The starting design is an antibody Fv modelled against an Asp23/Gls24 family envelope stress response protein from Corynebacterium. Every structure and binding effect described here is computed, and none has been measured.

Target sequence: MPATSTPRAAPPLDPVPARRAMALARALLGVDGIAALHPGLFGEVALLYPRGRVPGLRVTPGPAPRLEVHVVVDFSAYRRPLSGLAATVRDVVRESGVDLPVDVVFADGTESPVTRRPPR

Starting design: VH: QVHLVQSGSELKKPGASVKVSCKASGYTFTGNSIKWVRQAPGQGLEWMGWIYLGDGATAYAQGFTGRFVFSLDTSVDTAFLEISSLKTEDTGIYYCATTVKEKISGDNIYIEYGAVWGRGTLVTVSS VL: QSVLTQPPSASGTPGQSVNISCSGSSSNIGRNLVYWYQQLPGTAPKLLIYRNFRRSSGVPDRFSGSKSDTSASLAISGLRSEDEADYYCATTDYSTGTTLFGGGTKLTVL

Computed backbone of the complex, before any changes:
Amino acid sequence: MPATSTPRAAPPLDPVPARRAMALARALLGVDGIAALHPGLFGEVALLYPRGRVPGLRVTPGPAPRLEVHVVVDFSAYRRPLSGLAATVRDVVRESGVDLPVDVVFADGTESPVTRRPPR
Amino acid sequence: QVHLVQSGSELKKPGASVKVSCKASGYTFTGNSIKWVRQAPGQGLEWMGWIYLGDGATAYAQGFTGRFVFSLDTSVDTAFLEISSLKTEDTGIYYCATTVKEKISGDNIYIEYGAVWGRGTLVTVSS
Amino acid sequence: QSVLTQPPSASGTPGQSVNISCSGSSSNIGRNLVYWYQQLPGTAPKLLIYRNFRRSSGVPDRFSGSKSDTSASLAISGLRSEDEADYYCATTDYSTGTTLFGGGTKLTVL
Repeated sequence: MPATSTPRAAPPLDPVPARRAMALARALLGVDGIAALHPGLFGEVALLYPRGRVPGLRVTPGPAPRLEVHVVVDFSAYRRPLSGLAATVRDVVRESGVDLPVDVVFADGTESPVTRRPPR
Repeated sequence: QVHLVQSGSELKKPGASVKVSCKASGYTFTGNSIKWVRQAPGQGLEWMGWIYLGDGATAYAQGFTGRFVFSLDTSVDTAFLEISSLKTEDTGIYYCATTVKEKISGDNIYIEYGAVWGRGTLVTVSS
Repeated sequence: QSVLTQPPSASGTPGQSVNISCSGSSSNIGRNLVYWYQQLPGTAPKLLIYRNFRRSSGVPDRFSGSKSDTSASLAISGLRSEDEADYYCATTDYSTGTTLFGGGTKLTVL
């Protein structure tokens, strides 16, 4: 049985329709340097829908909502600054038709990849 | 550096209530959550659910949807777990946990990693 | 209710290697990422291994994780007295947003 979720106070309109969220997730997984979308340590990062959930994406609460995009970087293959990857993520979000400001979260890392991994 | 400071041990009788606090100190980002985990004596860890620090939205694991209530006081960065109608099987250590989330750029770019746990609050329910 | 099964105890002598198993199923371990926690006596759990194989910051490389379709294993090489602790495996089910913990293994260093 899944954990019981208390839905956030939902607006009258769905800020990210399920079909759009799924398309966005697929597009993000196609970005060079993104190994996965990250669902949070306890599975708490997701967009929730009646028929399921889209892990790795979350709309923040409050009067000025933002889209959080949680991604895992494959540092064995990606050697460019994370700011560039974040810009690509924002472009993908915008191109998918999601009109929310974006927080990019590089999750599931224990150390900064640029300070702890020498180039190969 | 993020620390979670939990309230002290509680000794209660069956039928009473208890409220455990979990104060975040240091730096806590908007958009994070506090997760609660129970450990009964001599038993393993059992996930109870989470509360979102932004608006107090909650999720509870099956089996924790009744007498267990998560809440917040955002003015002091403190999450609470309240257990009503205490039973002897509620005896255990109750942990709060979160992740480290650090801003690495003014463009709202973050690194999220690790897990930060409080030291636990022992709740003993004994007649 | 799904169960992750660990041996209740394990032991070794300083310098030896030990493995701690975590048995589940293709529906939990096979589908989900595996995490390992160390709990030293009287302390909160500490995340050792995340995403099946990756060590948390500050965890020595003598700790390693592995996973098959139905089970996971934590290996500790070069055993030291400070490794005496309880060890828990866990999975997070991304489709339901839930975490399942194993029952824990008490490691004794003789």

Numbering runs sequentially along each chain and follows no antibody scheme. Binder residues are marked VH or VL, and unmarked residues belong to the target.

CDR-H3 lies along a target strand, where VH Asn108, Tyr110 and Glu112 pair backbone to backbone with Val104, Phe106 and Asp108. Beside them, VH Ile109 rests against Phe106 and the helix bearing Ser83 and Ala86. Both chains grip the loop from Pro39 to Glu44, with VH Lys35 forming a salt bridge to Glu44, while CDR-H2 reaches Arg58 and Pro61. Each mutant below is compared with its parent, the best design up to that point.

## VH 104 and VL 97

What does VH Ile104Phe + VL Gly97Asp do? The CDR-H3 isoleucine grazes Leu82, and the CDR-L3 glycine lies at the fringe of Phe42, Gly43 and Arg53.

The result is a large predicted loss. No reliable pose emerges, so contacts cannot explain it. Either the added bulk or the loss of glycine's flexibility could be responsible.

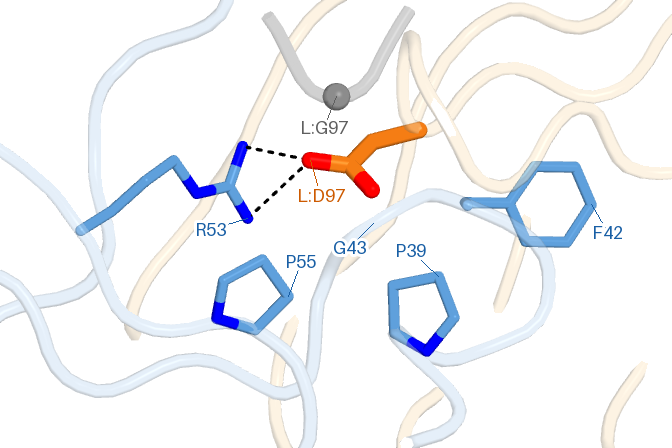
VL Gly97Asp near Phe42, Gly43 and Arg53, with the old side chain gray, the new one orange and target residues blue. Dashes in these pictures mark polar contacts in a single prediction; the text follows the consensus of the predictions, so the two can differ.

## VL 92

How does VL Thr92Val fare? This CDR-L3 threonine hydrogen-bonds to the Leu41 backbone and leans on Phe42.

The mutant is predicted to bind more tightly and becomes the parent. Valine gives up the hydrogen bond but packs against both Phe42 and Gly43. Elsewhere, VL Tyr35 gains hydrogen bonds to His38 and Asp108, and VL Tyr50 loses its bond to Asp108. A nonpolar side chain of threonine's shape probably suits this largely hydrophobic loop.

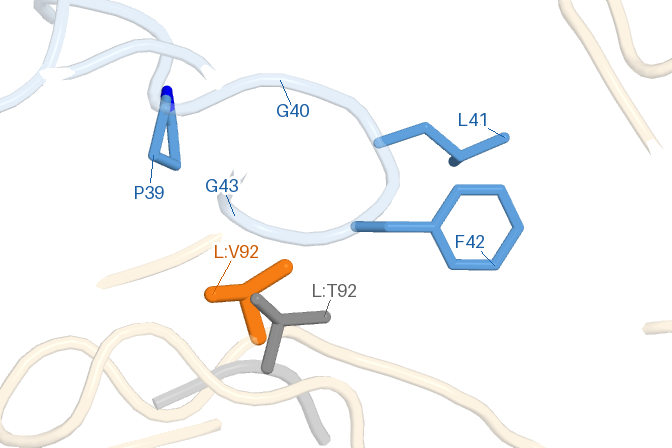
VL Thr92Val beside Leu41, Phe42 and Gly43.

## VH 50 and VH 110

What follows from VH Trp50Tyr + VH Tyr110Val? The CDR-H2 tryptophan lies against Glu44, while the CDR-H3 tyrosine covers Asp103 and Val105 and joins the strand pairing.

This mutant is far inferior by the score. VH Tyr50 still meets Glu44 and VH Val110 keeps the backbone bonds, but both VH Val110 and VH Asn108 lose touch with Asp103. Smaller side chains may cover too little surface, though neither substitution can be blamed alone.

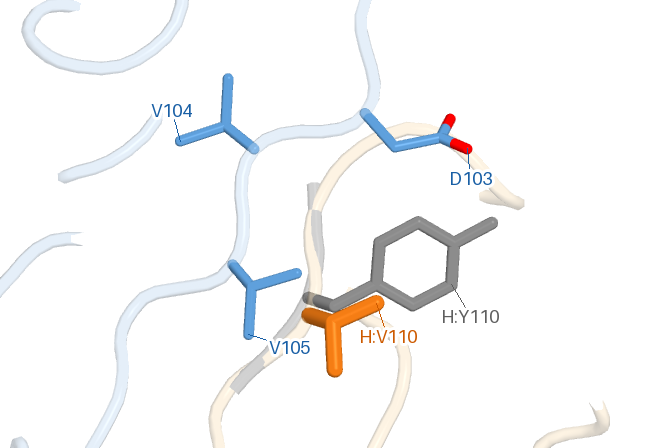
VH Tyr110Val with Asp103, Val104 and Val105.

## VH 33

What happens with VH Ser33Met? The serine, in CDR-H1, only brushes Glu44.

Predicted binding is much weaker, and the complex cannot be placed with confidence. Methionine may crowd the area where VH Lys35 and VH Trp50 hold Glu44, but no contacts are available to confirm this.

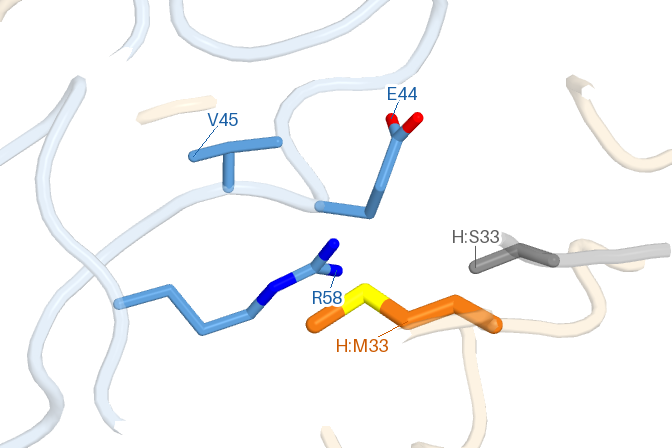
VH Ser33Met near Glu44, Val45 and Arg58.

## VH 55 and VH 110

Where does VH Asp55Ala + VH Tyr110Phe lead? The CDR-H2 aspartate touches Pro61 and forms a salt bridge with Arg8, and the tyrosine lies over Asp103 and Val105.

It leads to a large predicted loss. Phenylalanine preserves the tyrosine's contacts, but alanine loses Arg8 and hardly reaches Pro61. The pose moves, breaking hydrogen bonds to Thr4 and Thr6 in the target's N-terminal tail. Removing the charge seems the likelier cause, although the missing hydroxyl could also matter.

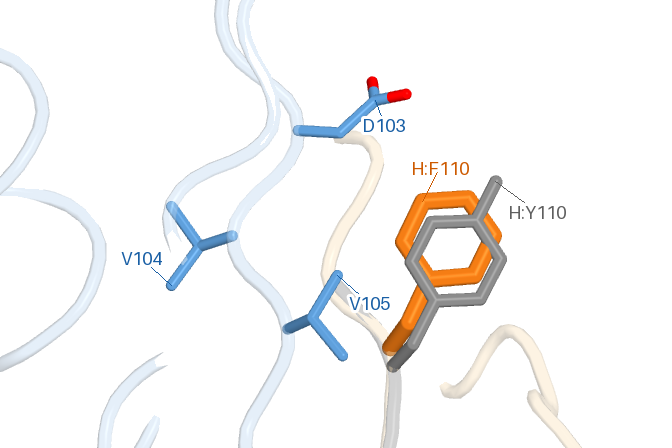
VH Tyr110Phe with Asp103, Val104 and Val105.

## VH 113 and VL 92

What is the effect of VH Tyr113Trp + VL Val92Ile? The CDR-H3 tyrosine skims Gly109 and Glu111, and the valine sits against Phe42 and Gly43.

The mutant is predicted to bind far more weakly. Yet tryptophan now packs against Thr110, Glu111 and Ser112, and isoleucine adds Pro39, while the bonds to Thr4 and Thr6 disappear. One or both larger side chains may strain the fit, so extra contact is no guarantee of a gain.

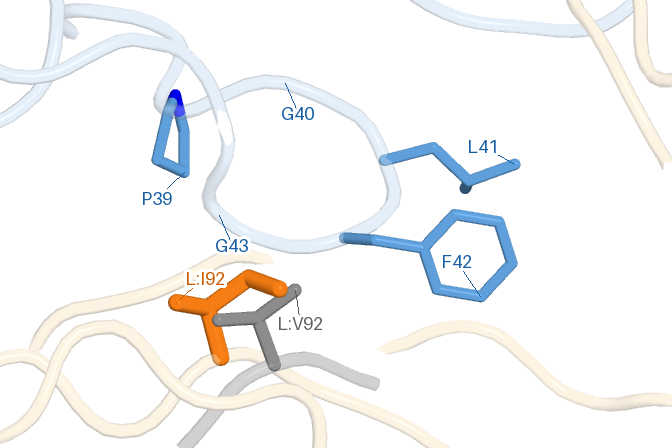
VL Val92Ile beside Pro39, Phe42 and Gly43.

## VL 33

How does the interface respond to VL Leu33Arg? This CDR-L1 leucine rests on Asp108.

The score puts the mutant far below the parent, and no dependable pose is found. Arginine could in principle pair with the aspartate, but its long, charged side chain may not fit here.

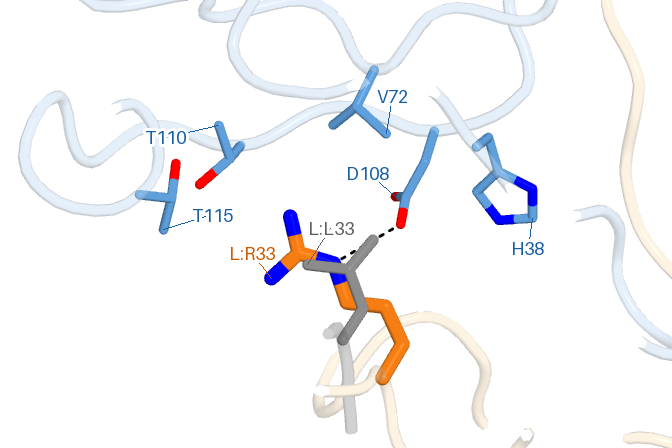
VL Leu33Arg near His38, Val72 and Asp108.

## VH 52 and VL 97

What comes of VH Tyr52His + VL Gly97Arg? The CDR-H2 tyrosine lies against Arg58 and Pro61, and the glycine just reaches Phe42, Gly43 and Arg53.

A large predicted loss follows, with no trustworthy pose. Histidine offers less aromatic surface, which may matter. Both mutants that replace VL Gly97 fare badly, with opposite charges, hinting at a need for glycine, but each carries a second substitution.

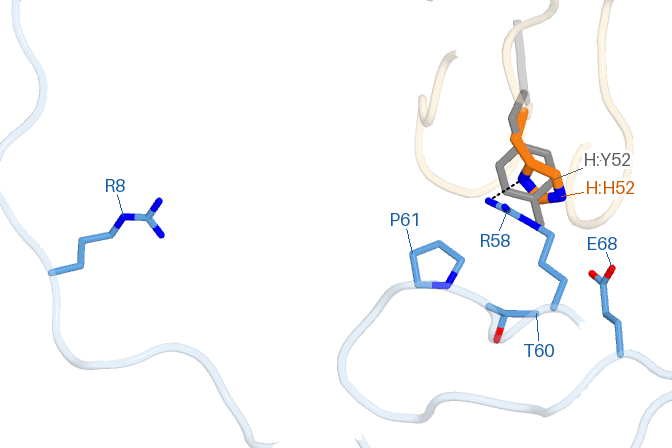
VH Tyr52His near Arg58, Thr60 and Pro61.

## VH 112

What does VH Glu112Tyr change? This CDR-H3 glutamate makes backbone hydrogen bonds with Phe106, Asp108 and Gly109, and its charge sits close to the like charge of Glu44.

The mutant is predicted to bind much more weakly, and its placement is uncertain. Tyrosine removes the like charge, but a bulky ring may disturb the strand pairing, costing more than any relief from repulsion.

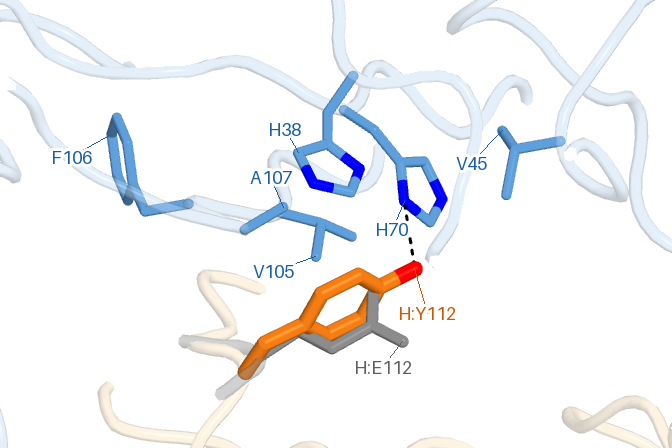
VH Glu112Tyr among His38, His70, Phe106 and Ala107.

## VH 99 and VL 94

How does VH Thr99Ser + VL Tyr94Arg compare? The CDR-H3 threonine contacts Leu41, and the CDR-L3 tyrosine contacts Pro55.

The score is about level, so the parent stays. Serine has no lasting contact, and arginine only grazes Arg53 and Pro55. New interactions, including VH Ala97 against Phe42 and a hydrogen bond from VH Glu112 to His38, may offset what is lost.

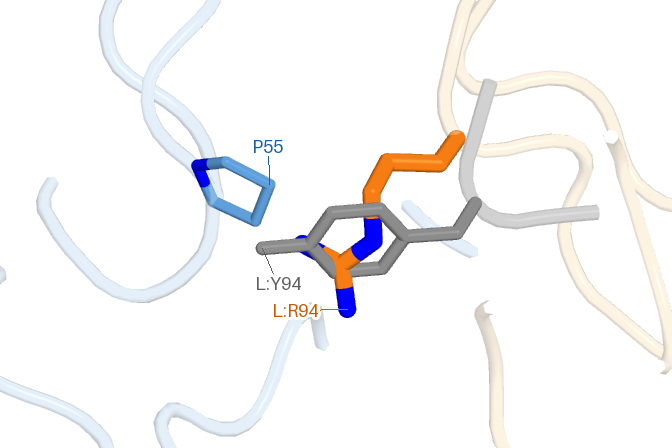
VL Tyr94Arg beside Pro55.

## VL 51

What results from VL Arg51Asn? In the parent, this CDR-L2 arginine touches Phe75 and Asp108 and hydrogen-bonds to the backbones of Val73 and Asp108.

Predicted binding hardly changes, and the substitution is not kept. The pose shifts and releases the bonds to Thr4 and Thr6, while asparagine bonds to His38 and the Ala107 backbone. One set of polar contacts apparently stands in for another.

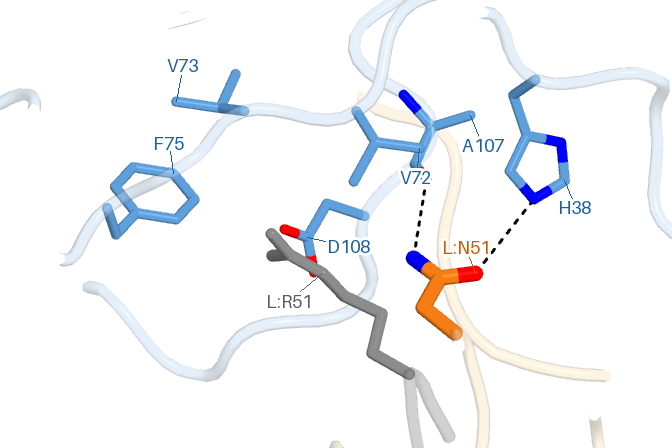
VL Arg51Asn near His38, Phe75, Ala107 and Asp108.

## VH 54

What does VH Gly54Asp bring? This CDR-H2 glycine makes only slight contact with Pro61.

It brings a large predicted gain, and the mutant becomes the parent. The aspartate packs against Pro61 and forms a salt bridge with Arg58. VH Asp55 now pairs with Arg58 too, and VH Tyr52 bonds to the Glu44 backbone. Matching the arginine's charge probably outweighs both the nearby negative charge of Glu68 and a few hydrogen bonds lost elsewhere.

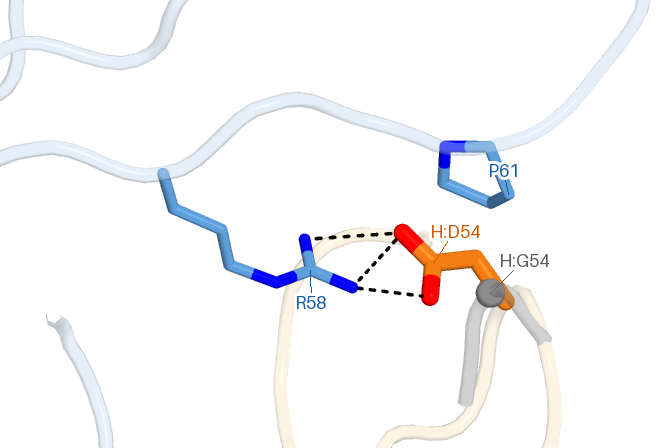
VH Gly54Asp with Arg58 and Pro61.

## Lysine at VH 57

How does VH Ala57Lys turn out? In the current parent, this CDR-H2 alanine has no consistent contact with the target.

There is no appreciable predicted change, and the parent is retained. Lysine merely brushes Leu48 and finds no charged partner, so it probably remains mostly in solvent.

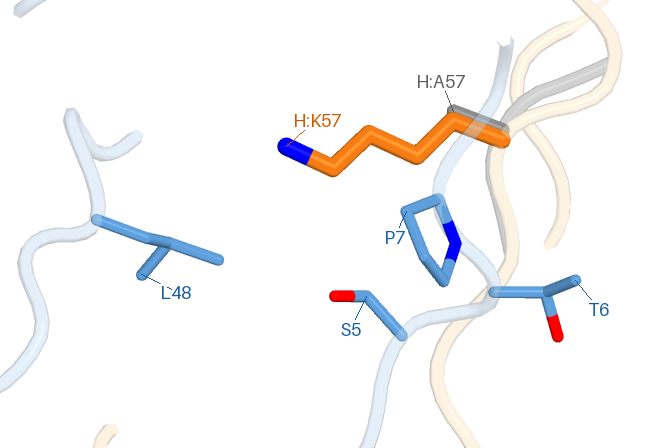
VH Ala57Lys near Ser5, Thr6, Pro7 and Leu48.

## Isoleucine at VH 57

And what about VH Ala57Ile, which gives that same unengaged position a branched, nonpolar side chain?

The two designs score much alike, so alanine stays. Isoleucine only skims Arg8. With neither charge nor hydrophobic bulk making a difference, the position seems peripheral.

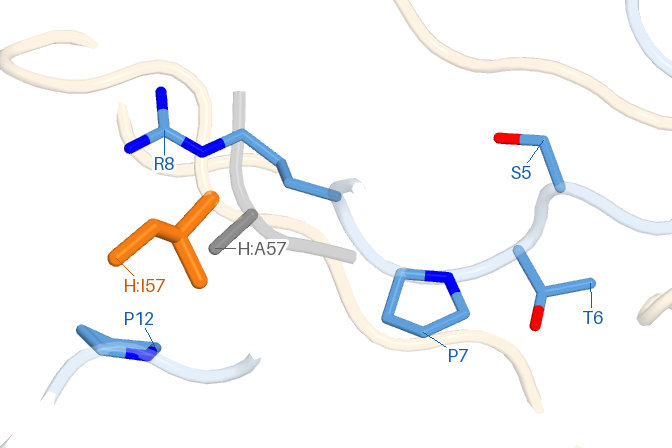
VH Ala57Ile near Thr6, Pro7, Arg8 and Pro12.

## VH 101 and VH 113

What happens with VH Lys101Tyr + VH Tyr113Ser? Both lie in CDR-H3, where the lysine now just reaches His70 and the tyrosine grazes Asp108.

The mutant is superior by the score and is carried forward. VH Tyr101 packs against His70 and Val105, while VH Ser113 makes no steady contact. The pose shifts, bringing VH Phe29 onto Glu68 and Val105 and VH Ile104 onto Leu82. VH Glu112 moves clear of Glu44 but loses its backbone bond to Asp108. The new ring may cover the strand face better and the serine may allow the shift, but their contributions cannot be separated.

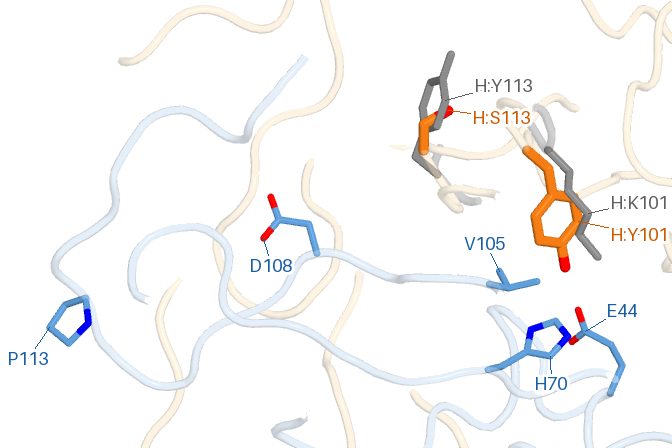
VH Lys101Tyr + VH Tyr113Ser with His70, Val105 and Asp108.

## What the target wants

The best design combines VL Thr92Val + VH Gly54Asp + VH Lys101Tyr + VH Tyr113Ser. It has a confidently modelled interface and is predicted to bind far more tightly than the starting design.

Final design: VH: QVHLVQSGSELKKPGASVKVSCKASGYTFTGNSIKWVRQAPGQGLEWMGWIYLDDGATAYAQGFTGRFVFSLDTSVDTAFLEISSLKTEDTGIYYCATTVYEKISGDNIYIESGAVWGRGTLVTVSS VL: QSVLTQPPSASGTPGQSVNISCSGSSSNIGRNLVYWYQQLPGTAPKLLIYRNFRRSSGVPDRFSGSKSDTSASLAISGLRSEDEADYYCATVDYSTGTTLFGGGTKLTVL

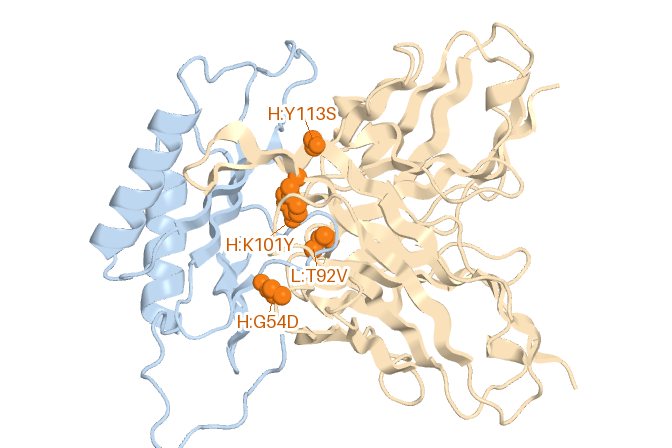
The whole final complex, with the target pale blue, the binder pale orange and side chains that differ from the start as orange spheres.

The predictions favor a CDR-H3 whose backbone, at VH 108, 110 and 112, pairs with Val104 and Phe106. Around it they favor aromatic rings over Val105, at VH 29, 101 and 110, and isoleucines against the helix from Leu82 to Ala86, at VH 104, 109 and 111. The Phe42 loop suits a compact nonpolar residue at VL 92. Charged target residues are best met with opposite charges that can reach them: aspartates at VH 54 and 55 for Arg58, and lysine at VH 35 for Glu44, alongside aromatic residues at VH 50 and 52.

The predictions argue against methionine at VH 33, arginine at VL 33 and tyrosine at VH 112, all larger than the residues they replace. Paired substitutions suggest, less firmly, keeping glycine at VL 97 and avoiding added bulk at VL 92 and VH 113 together. Little is expected from changing VH 57.